The target was a DNA-binding helix-turn-helix protein, or possibly one domain of it.

Target sequence: MCETDLQMPNLGLRIKTQLVAHGYTQKDAAGVLGISEATLSNKITGKIKFRAEEIASLAYWLGVPSDGLLGLKPLEVA

Starting antibody Fv, with its heavy (HC) and light (LC) chains each numbered sequentially: VH: QVQLQESGPGLVKPSETLSLTCTVSGFSVSGYQLHWVRQAPGKGLEWLGVIFTDGTTYYNTPFTSRLTISVDTSKNQFSLKLSSVTAADTAVYYCARLGSPAIDHWGQGTLVTVSS VL: EIVLTQSPDFQSVTPKEKVTITCRASQSVRKFLHWYQQKPDQSPKLLIKHATELASGIPSRFSGSGSGTDFTLTINSLEAEDAATYYCQQVNTPPFTFGQGTKLEIK

Backbone model:
């Protein structure tokens, strides 16, 4: 099993990384989405799916393209 | 007052498992992302990995098959295990706390020597 | 993985001089780059967060600039206590890599 395979296709990881980079908390993100922290935690860990609107809201708030959060391209702005 | 302190054996034989514990005070391990960083003698800082507040981990690519970071909330500690060590793993090991957005507190570091 | 390349590797400097250290990322890290100072036999210490923001307790002679791929740490009037190794770290994309370091010595 390749080490990167377990870590790369992970929307939750990408969101957590961007929260940390910005100095935001999961509480802040839950507020942006209008959901509870518990619900957000379940979405981040993969127990519940994100809605497309929620991904778009996080991408806008974090200043990254939605494709970057989804793992379709790098999170940096080229 | 925020403090982190590494502890563990300073000498480890090749092929064995390096095991370190970081004991913290002034904060709860459950509230912060916790990092391990090492520095080989005379070399630069090397990021090893992180444990997030939800208990998930991310390890630097060369270490993903050998590295385990875990937390023990009841003891207010977190730990590092690095299996199958070689002389290349000789380094000072630092535990560190991320205090948004950057690492704001470091342990004192502990030298681990891997030698036959 | 994002590689951070610092320049120079080493610089011998005179007190009161302006010192500039650069960090170049192999791909954009936006503003998510931090600077650390490590004095001999000590743990690293946070200097600058988010490329430009001084950490608490850091003297105003330190400043940071840049975004994207090119970043600069400046010490406007070097003091003897600034003899140390300086590291940049990116936190845009894991793994959260460090630059190789820049060692400053007082001449």
């Amino acid at each position: 099993m390749c080490e990167t395979d377990l870590q790369m296709p992970n929307l939750g990881l990408r969101i957590k990384t961007q929260l940390v980079a910005h100095g935001y908390t999961q509480k802040d993100a839950a507020g942006v989405l209008g959901i509870s922290e518990a619900t957000l935690s379940n979405k981040i860990t993969g127990k519940i799916k994100f809605r497309a609107e929620e991904i778009a809201s996080l991408a806008y708030w974090l200043g990254v393209p939605s494709d970057g959060l989804l793992g379709l391209k790098p999170l940096e702005v080229a | 007052q925020v403090q982190l302190q590494e502890s563990g054996p300073g000498l480890v034989k090749p092929s064995e498992t390096l095991s370190l514990t970081c004991t913290v005070s002034g904060f709860s391990v459950s509230g912060y992302q916790l990092h391990w960083v090492r520095q080989a003698p005379g070399k630069g800082l090397e990021w090893l990995g992180v444990i997030f507040t939800d208990g998930t981990t991310y390890y630097n690519t060369p270490f993903t098959s050998r590295l385990t970071i875990s937390v023990d909330t009841s003891k207010n500690q977190f730990s590092l295990k690095l299996s199958s060590v070689t002389a290349a793993d000789t380094a000072v090991y630092y535990c560190a706390r991320l205090g948004s957005p950057a690492i704001d507190h470091w342990g004192q570091g502990t030298l681990v020597t891997v030698s036959s | 993985e994002i590689v951070l390349t610092q320049s120079p590797d080493f610089q011998s400097v005179t007190p009161k001089e302006k010192v500039t250290i650069t960090c170049r990322a192999s791909q954009s890290v936006r503003k998510f780059l931090h600077w650390y100072q490590q004095k001999p036999d000590q743990s690293p210490k946070l200097l600058i967060k988010h490329a430009t923001e001084l950490a608490s307790g850091i003297p105003s002679r330190f400043s940071g600039s840049g975004s994207g791929t090119d970043f600069t740490l400046t010490i406007n009037s070097l003091e003897a206590e600034d003899a140390a190794t300086y590291y940049c770290q990116q936190v845009n994309t894991p793994p959260f890599t460090f630059g190789q370091g820049t060692k400053l010595e007082i001449k």

All structures and binding effects described here were computed, not measured.

In the first trial, predicted binding after LC Val91 to Leu and LC Thr93 to Asp remained comparable to that of the starting design, which stayed the baseline. In CDR-L3, Asp93 gained a salt bridge to target Arg14, while Leu91 only grazed target Ala21, against which the valine had packed. The gain and loss may have cancelled.

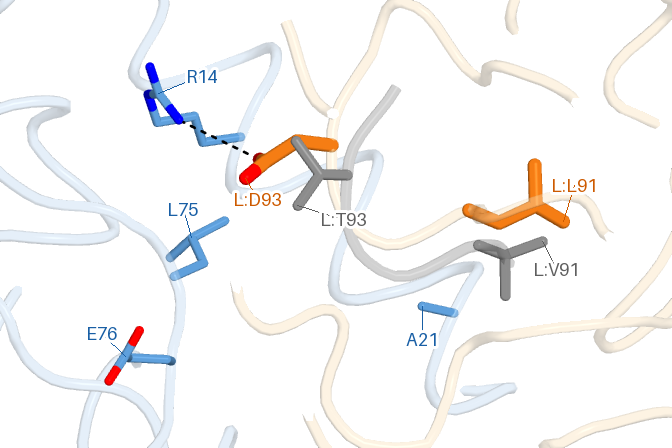
LC Val91 to Leu and LC Thr93 to Asp near target Arg14 and Ala21, with old side chains gray, new ones orange and target residues blue. In every panel, a dashed line is a polar contact in that particular model; the text goes by what most predictions agree on, which may be fewer bonds.

The second trial modified the binder through HC Tyr59 to Asp, HC Ser100 to Tyr and LC Phe96 to Met, and its computed affinity fell sharply. The variant could not be placed reliably on the target. HC Tyr59 had been peripheral, so crowding where HC Ser100 met target Gly23, or loss of the LC Phe96 ring against target Thr17, seemed likelier causes.

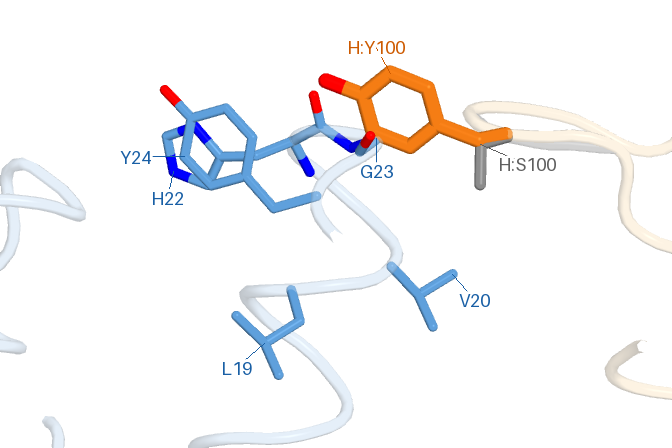
HC Ser100 to Tyr, overlaid on the baseline pose near target Val20, Gly23 and Tyr24.

HC Tyr58 to Arg with LC Phe32 to Val, compared with the baseline, was predicted to reduce affinity greatly. No dependable binding mode emerged. HC Tyr58 had rested on target Gln7 and Leu13, and LC Phe32 on target Ala21 and His22. A flexible cation and a short branched side chain may have been poor substitutes for those broad rings.

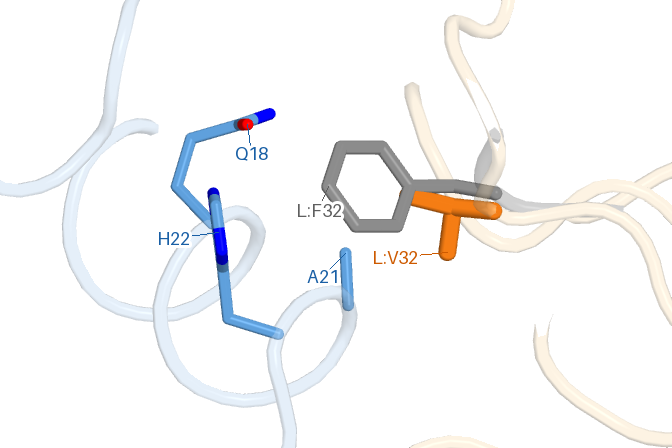
LC Phe32 to Val, overlaid on the baseline pose near target Gln18, Ala21 and His22.

Next came HC Thr56 to Glu and HC Ser100 to Gly: predicted to bind more tightly, and carried forward. In CDR-H2, a hydrogen bond to target Lys16 became a salt bridge, joining that of HC Asp54. In CDR-H3, Gly100 made little contact, and Pro101 took over the packing on target Gly23. Better charge pairing was a plausible cause, though the loop change could also have contributed.

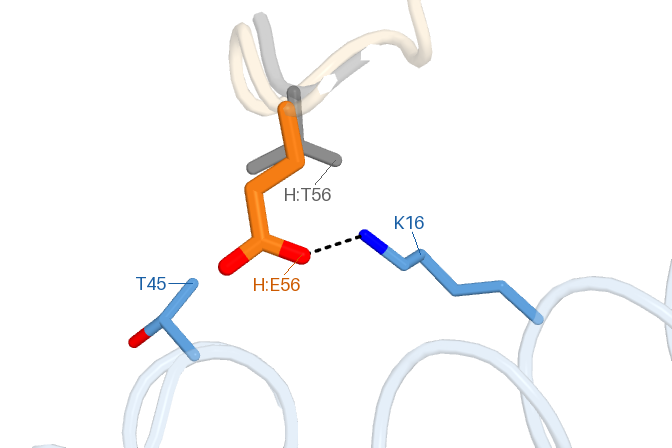
HC Thr56 to Glu beside target Lys16 and Thr45.

Modelled binding after HC Gln33 to Ser and HC Leu98 to Ile remained comparable, leaving the baseline unchanged. The short serine largely withdrew from target Val20, but the isoleucine kept its contact there and HC Phe52 now reached the valine too. Nonpolar neighbours apparently made up for the glutamine.

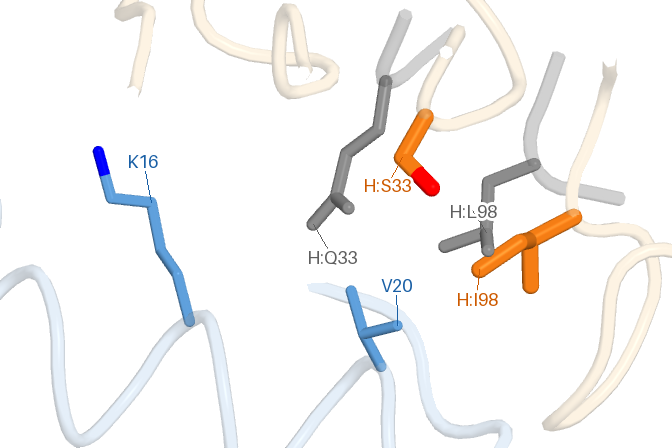
HC Leu98 to Ile and HC Gln33 to Ser near target Lys16 and Val20.

The sixth trial introduced HC Gln33 to Ser, HC Glu56 to Asp and LC Val91 to Leu, and expected affinity held steady, so none was kept. HC Asp56 preserved the salt bridge to target Lys16, suggesting that charge mattered more than reach. HC Phe52 again met target Val20, and LC Arg30 reached target Leu75. The larger LC Leu91 merely brushed target Thr17, Val20 and Ala21.

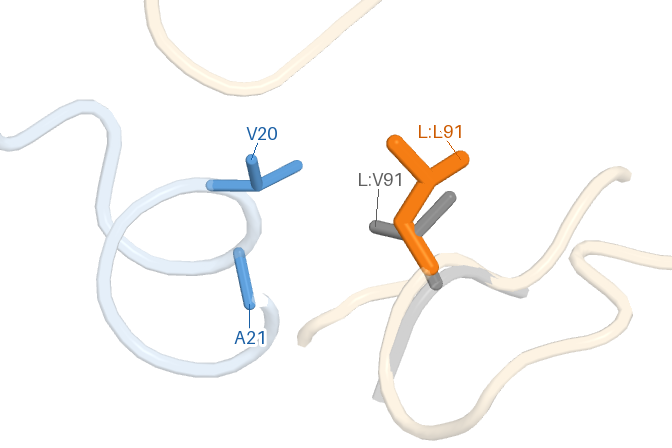
LC Val91 to Leu beside target Val20 and Ala21.

HC Asp54 to Ser with LC Pro94 to Ala was predicted to bring affinity far below the baseline's. The bound arrangement was uncertain. The aspartate had paired with target Lys16 and lain against target Thr45, while the proline had sat on target Thr17. Losing the charge, the nonpolar surface or both could have been responsible.

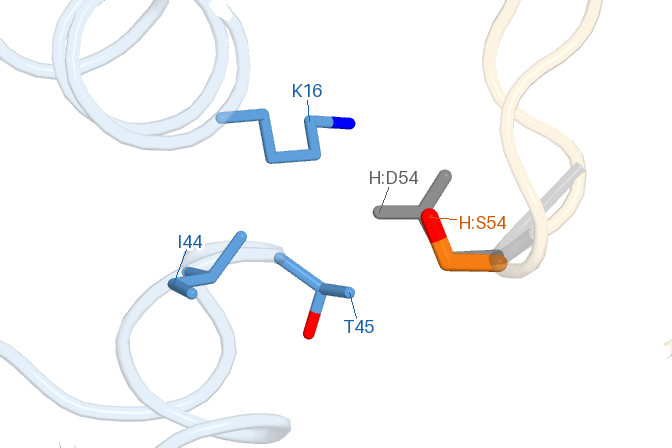
HC Asp54 to Ser, overlaid on the baseline pose near target Lys16, Ile44 and Thr45.

Then came HC Asp54 to Tyr and LC Phe96 to Leu: by prediction, much looser than the baseline. Without a trustworthy complex, only the old contacts offered clues. Tyrosine could not replace the carboxylate's salt bridge to target Lys16, and leucine lacked the flat face that phenylalanine had offered target Thr17.

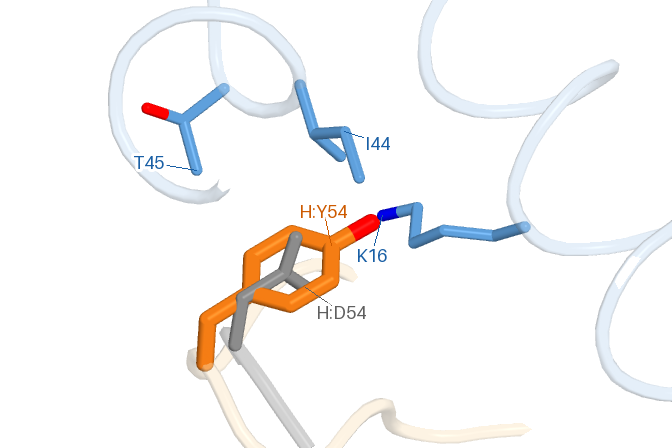
HC Asp54 to Tyr, overlaid on the baseline pose near target Lys16, Ile44 and Thr45.

Computed binding after HC Phe52 to Val, HC Asp54 to Pro and LC Arg30 to Ser deteriorated severely. The edits removed a ring lying on target Leu13 and Lys16, a charge partner for that lysine, and a hydrogen bond to target Gln18. Proline may also have distorted CDR-H2, but the variant had no reliable placement and the effects could not be separated.

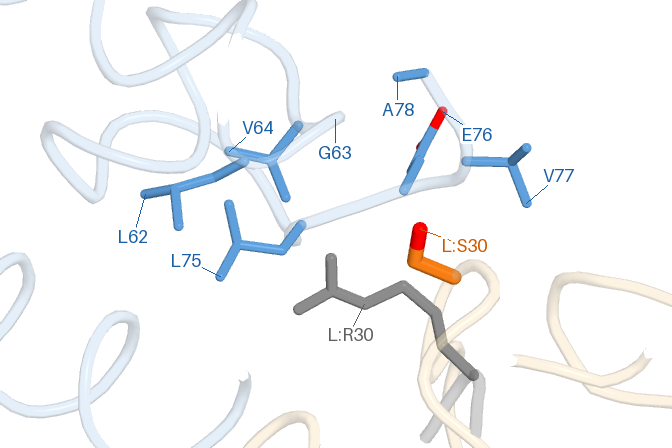
LC Arg30 to Ser with target Gly63, Val64 and Leu75 through Ala78.

The tenth trial altered the binder through HC Gln33 to Ser, HC Leu98 to Ile and LC Pro94 to Leu, and its predicted affinity rose. All three entered the baseline. LC Leu94 kept the proline's contact with target Thr17 and extended to target Leu13, a helical turn away, while HC Phe52 and LC Phe96 closed onto target Val20. The HC pair alone had been neutral in the fifth trial, so the gain pointed to LC Leu94, probably through fuller hydrophobic coverage of the helix.

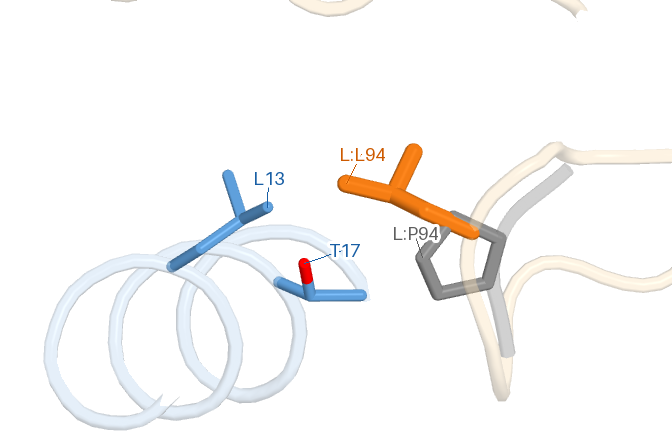
LC Pro94 to Leu beside target Leu13 and Thr17.

LC Phe32 to Leu with LC Leu94 to Glu, compared with this baseline, was predicted to reduce affinity steeply. Yet LC Leu32 still met target Ala21 and His22, and LC Glu94 still met target Leu13 and Thr17, even hydrogen bonding to the latter. LC Phe96 lost target Val20, while LC Arg30 gained target Val64. These contacts hardly explained so large a drop, which may have reflected the smaller leucine or a charge buried beside target Leu13.

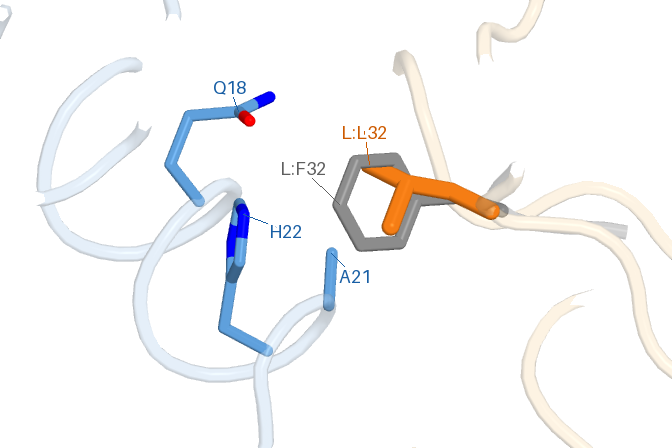
LC Phe32 to Leu near target Gln18, Ala21 and His22.

Next were HC Glu56 to Asp, HC Ile103 to Ser and LC Asn92 to His: expected to bind more loosely than the baseline. HC Asp56 again kept the salt bridge to target Lys16, shifting suspicion to the others. LC His92 lost the backbone hydrogen bond to target Gln18. HC position 103 made no lasting target contact with either residue, but HC Ile98 came away from target Val20, possibly because serine supported CDR-H3 less well.

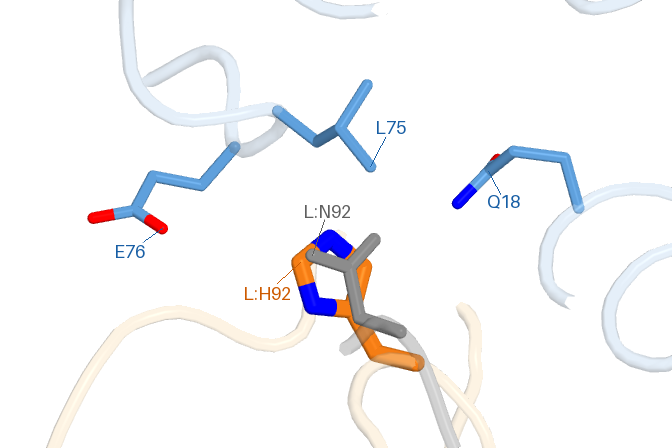
LC Asn92 to His near target Gln18, Leu75 and Glu76.

Predicted binding after HC Asp54 to Tyr, HC Tyr58 to Ile and LC Phe32 to Tyr deteriorated greatly. The model settled on no convincing complex. The edits took a carboxylate from beside target Lys16 and a ring from target Leu13, and added a hydroxyl to the ring facing target Ala21 and His22. Whether that hydroxyl alone would have been tolerated remained open.

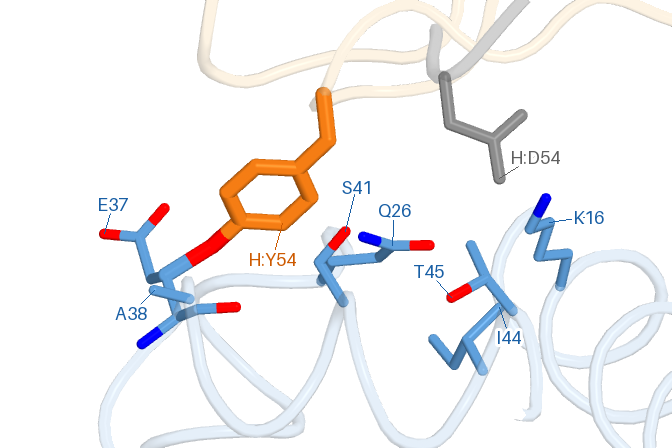
HC Asp54 to Tyr with target residues including Lys16, Gln26, Ile44 and Thr45.

The fourteenth trial brought in HC Pro101 to Gly and LC Ser28 to Val, and modelled affinity rose, so both were kept. The glycine traded the proline's packing on target Gly23 for light contact along target Val20 through Gly23. LC Ser28 had skimmed target Glu76, whereas the valine made no persistent contact. The contacts did not explain the gain, though a more flexible CDR-H3 may have fitted the helix end more easily.

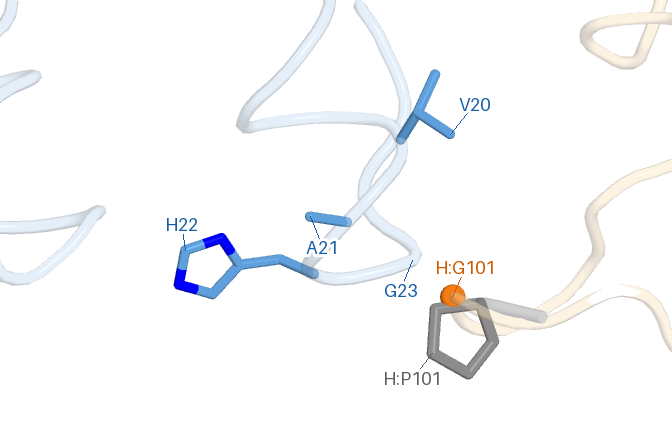
HC Pro101 to Gly beside target Val20 through Gly23.

HC Gly101 to Leu with LC Phe32 to Ser, set against the new baseline, was predicted to weaken affinity drastically. Its position on the target was unresolved. Leucine may have crowded the space near target Gly23 that glycine and proline had both fitted, while the small, polar serine could hardly cover target Ala21 and His22 as the ring had.

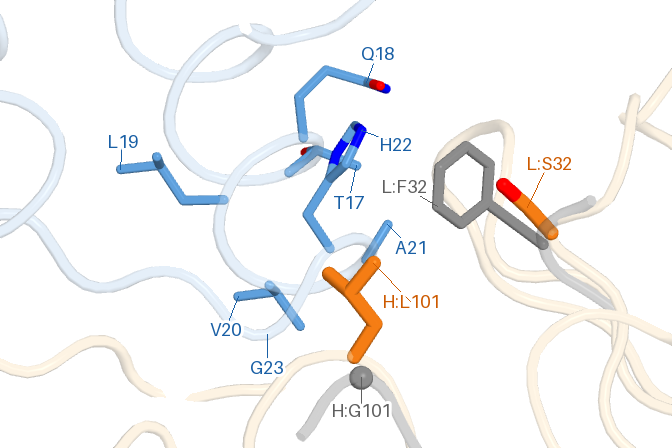
HC Gly101 to Leu and LC Phe32 to Ser, overlaid on the baseline pose along target Thr17 through Gly23.

Then came HC Ile98 to Thr and LC Arg30 to Gly: computed to be looser than the baseline, and not retained. The threonine still lay against target Val20, though with less nonpolar surface. The glycine gave up the arginine's hydrogen bond to target Gln18 and its packing against target Glu76 and Val77, leaving only a faint touch on Val77. Either change could have accounted for the decline.

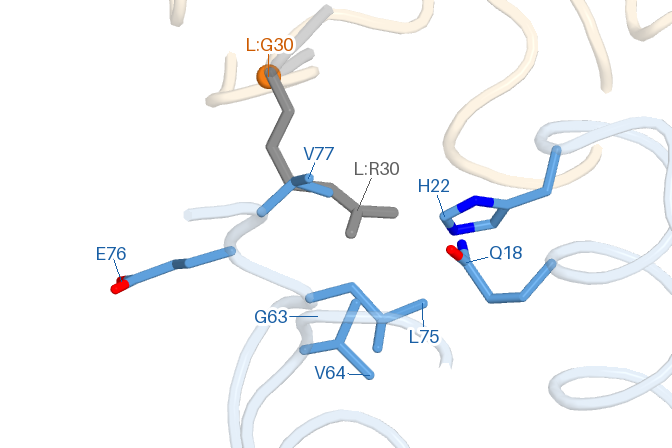
LC Arg30 to Gly near target Gln18, Glu76 and Val77.

The best design overall was that of the fourteenth trial, predicted to bind far better than the start, with a confidently modelled interface. It carried HC Gln33 to Ser, Thr56 to Glu, Leu98 to Ile, Ser100 to Gly and Pro101 to Gly, together with LC Ser28 to Val and Pro94 to Leu.

Final sequence: VH: QVQLQESGPGLVKPSETLSLTCTVSGFSVSGYSLHWVRQAPGKGLEWLGVIFTDGETYYNTPFTSRLTISVDTSKNQFSLKLSSVTAADTAVYYCARIGGGAIDHWGQGTLVTVSS VL: EIVLTQSPDFQSVTPKEKVTITCRASQVVRKFLHWYQQKPDQSPKLLIKHATELASGIPSRFSGSGSGTDFTLTINSLEAEDAATYYCQQVNTLPFTFGQGTKLEIK

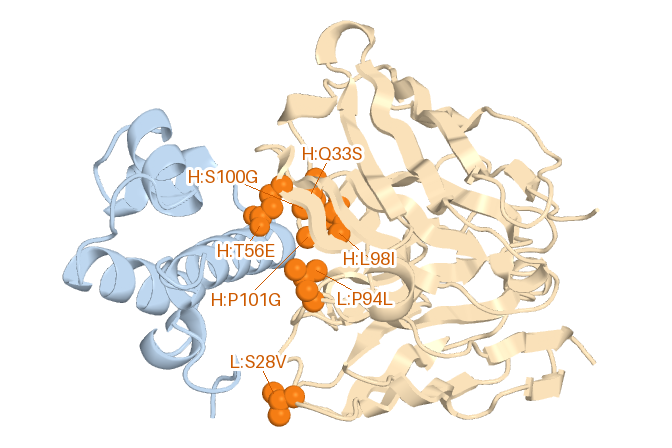
The whole final complex, with the target pale blue, the binder pale orange and side chains that differ from the start as orange spheres.

The predictions favored a binder that covered the target helix from Leu13 to His22 with nonpolar side chains and met its Lys16 with acidic ones. That meant Asp at HC 54 and Glu, or probably Asp, at HC 56. Aromatic rings at HC 52, HC 58 and LC 96, with Leu at LC 94 and Ile or Leu at HC 98, covered target Leu13, Thr17 and Val20. LC Phe32, His50 and Val91 enclosed the patch at target Ala21 and His22, while LC Arg30 and the backbone of LC Asn92 held target Gln18. Glycine suited HC 100 and 101 near the helix end.

The predictions disfavored variants that removed the HC Asp54 charge, replaced the interface aromatics, lost hydrogen bonds to target Gln18, put a charge at LC 94 or added bulk at HC 100 or 101. Those edits always came with others, so the warnings were strongest where they recurred most, at HC Asp54 and LC Phe32.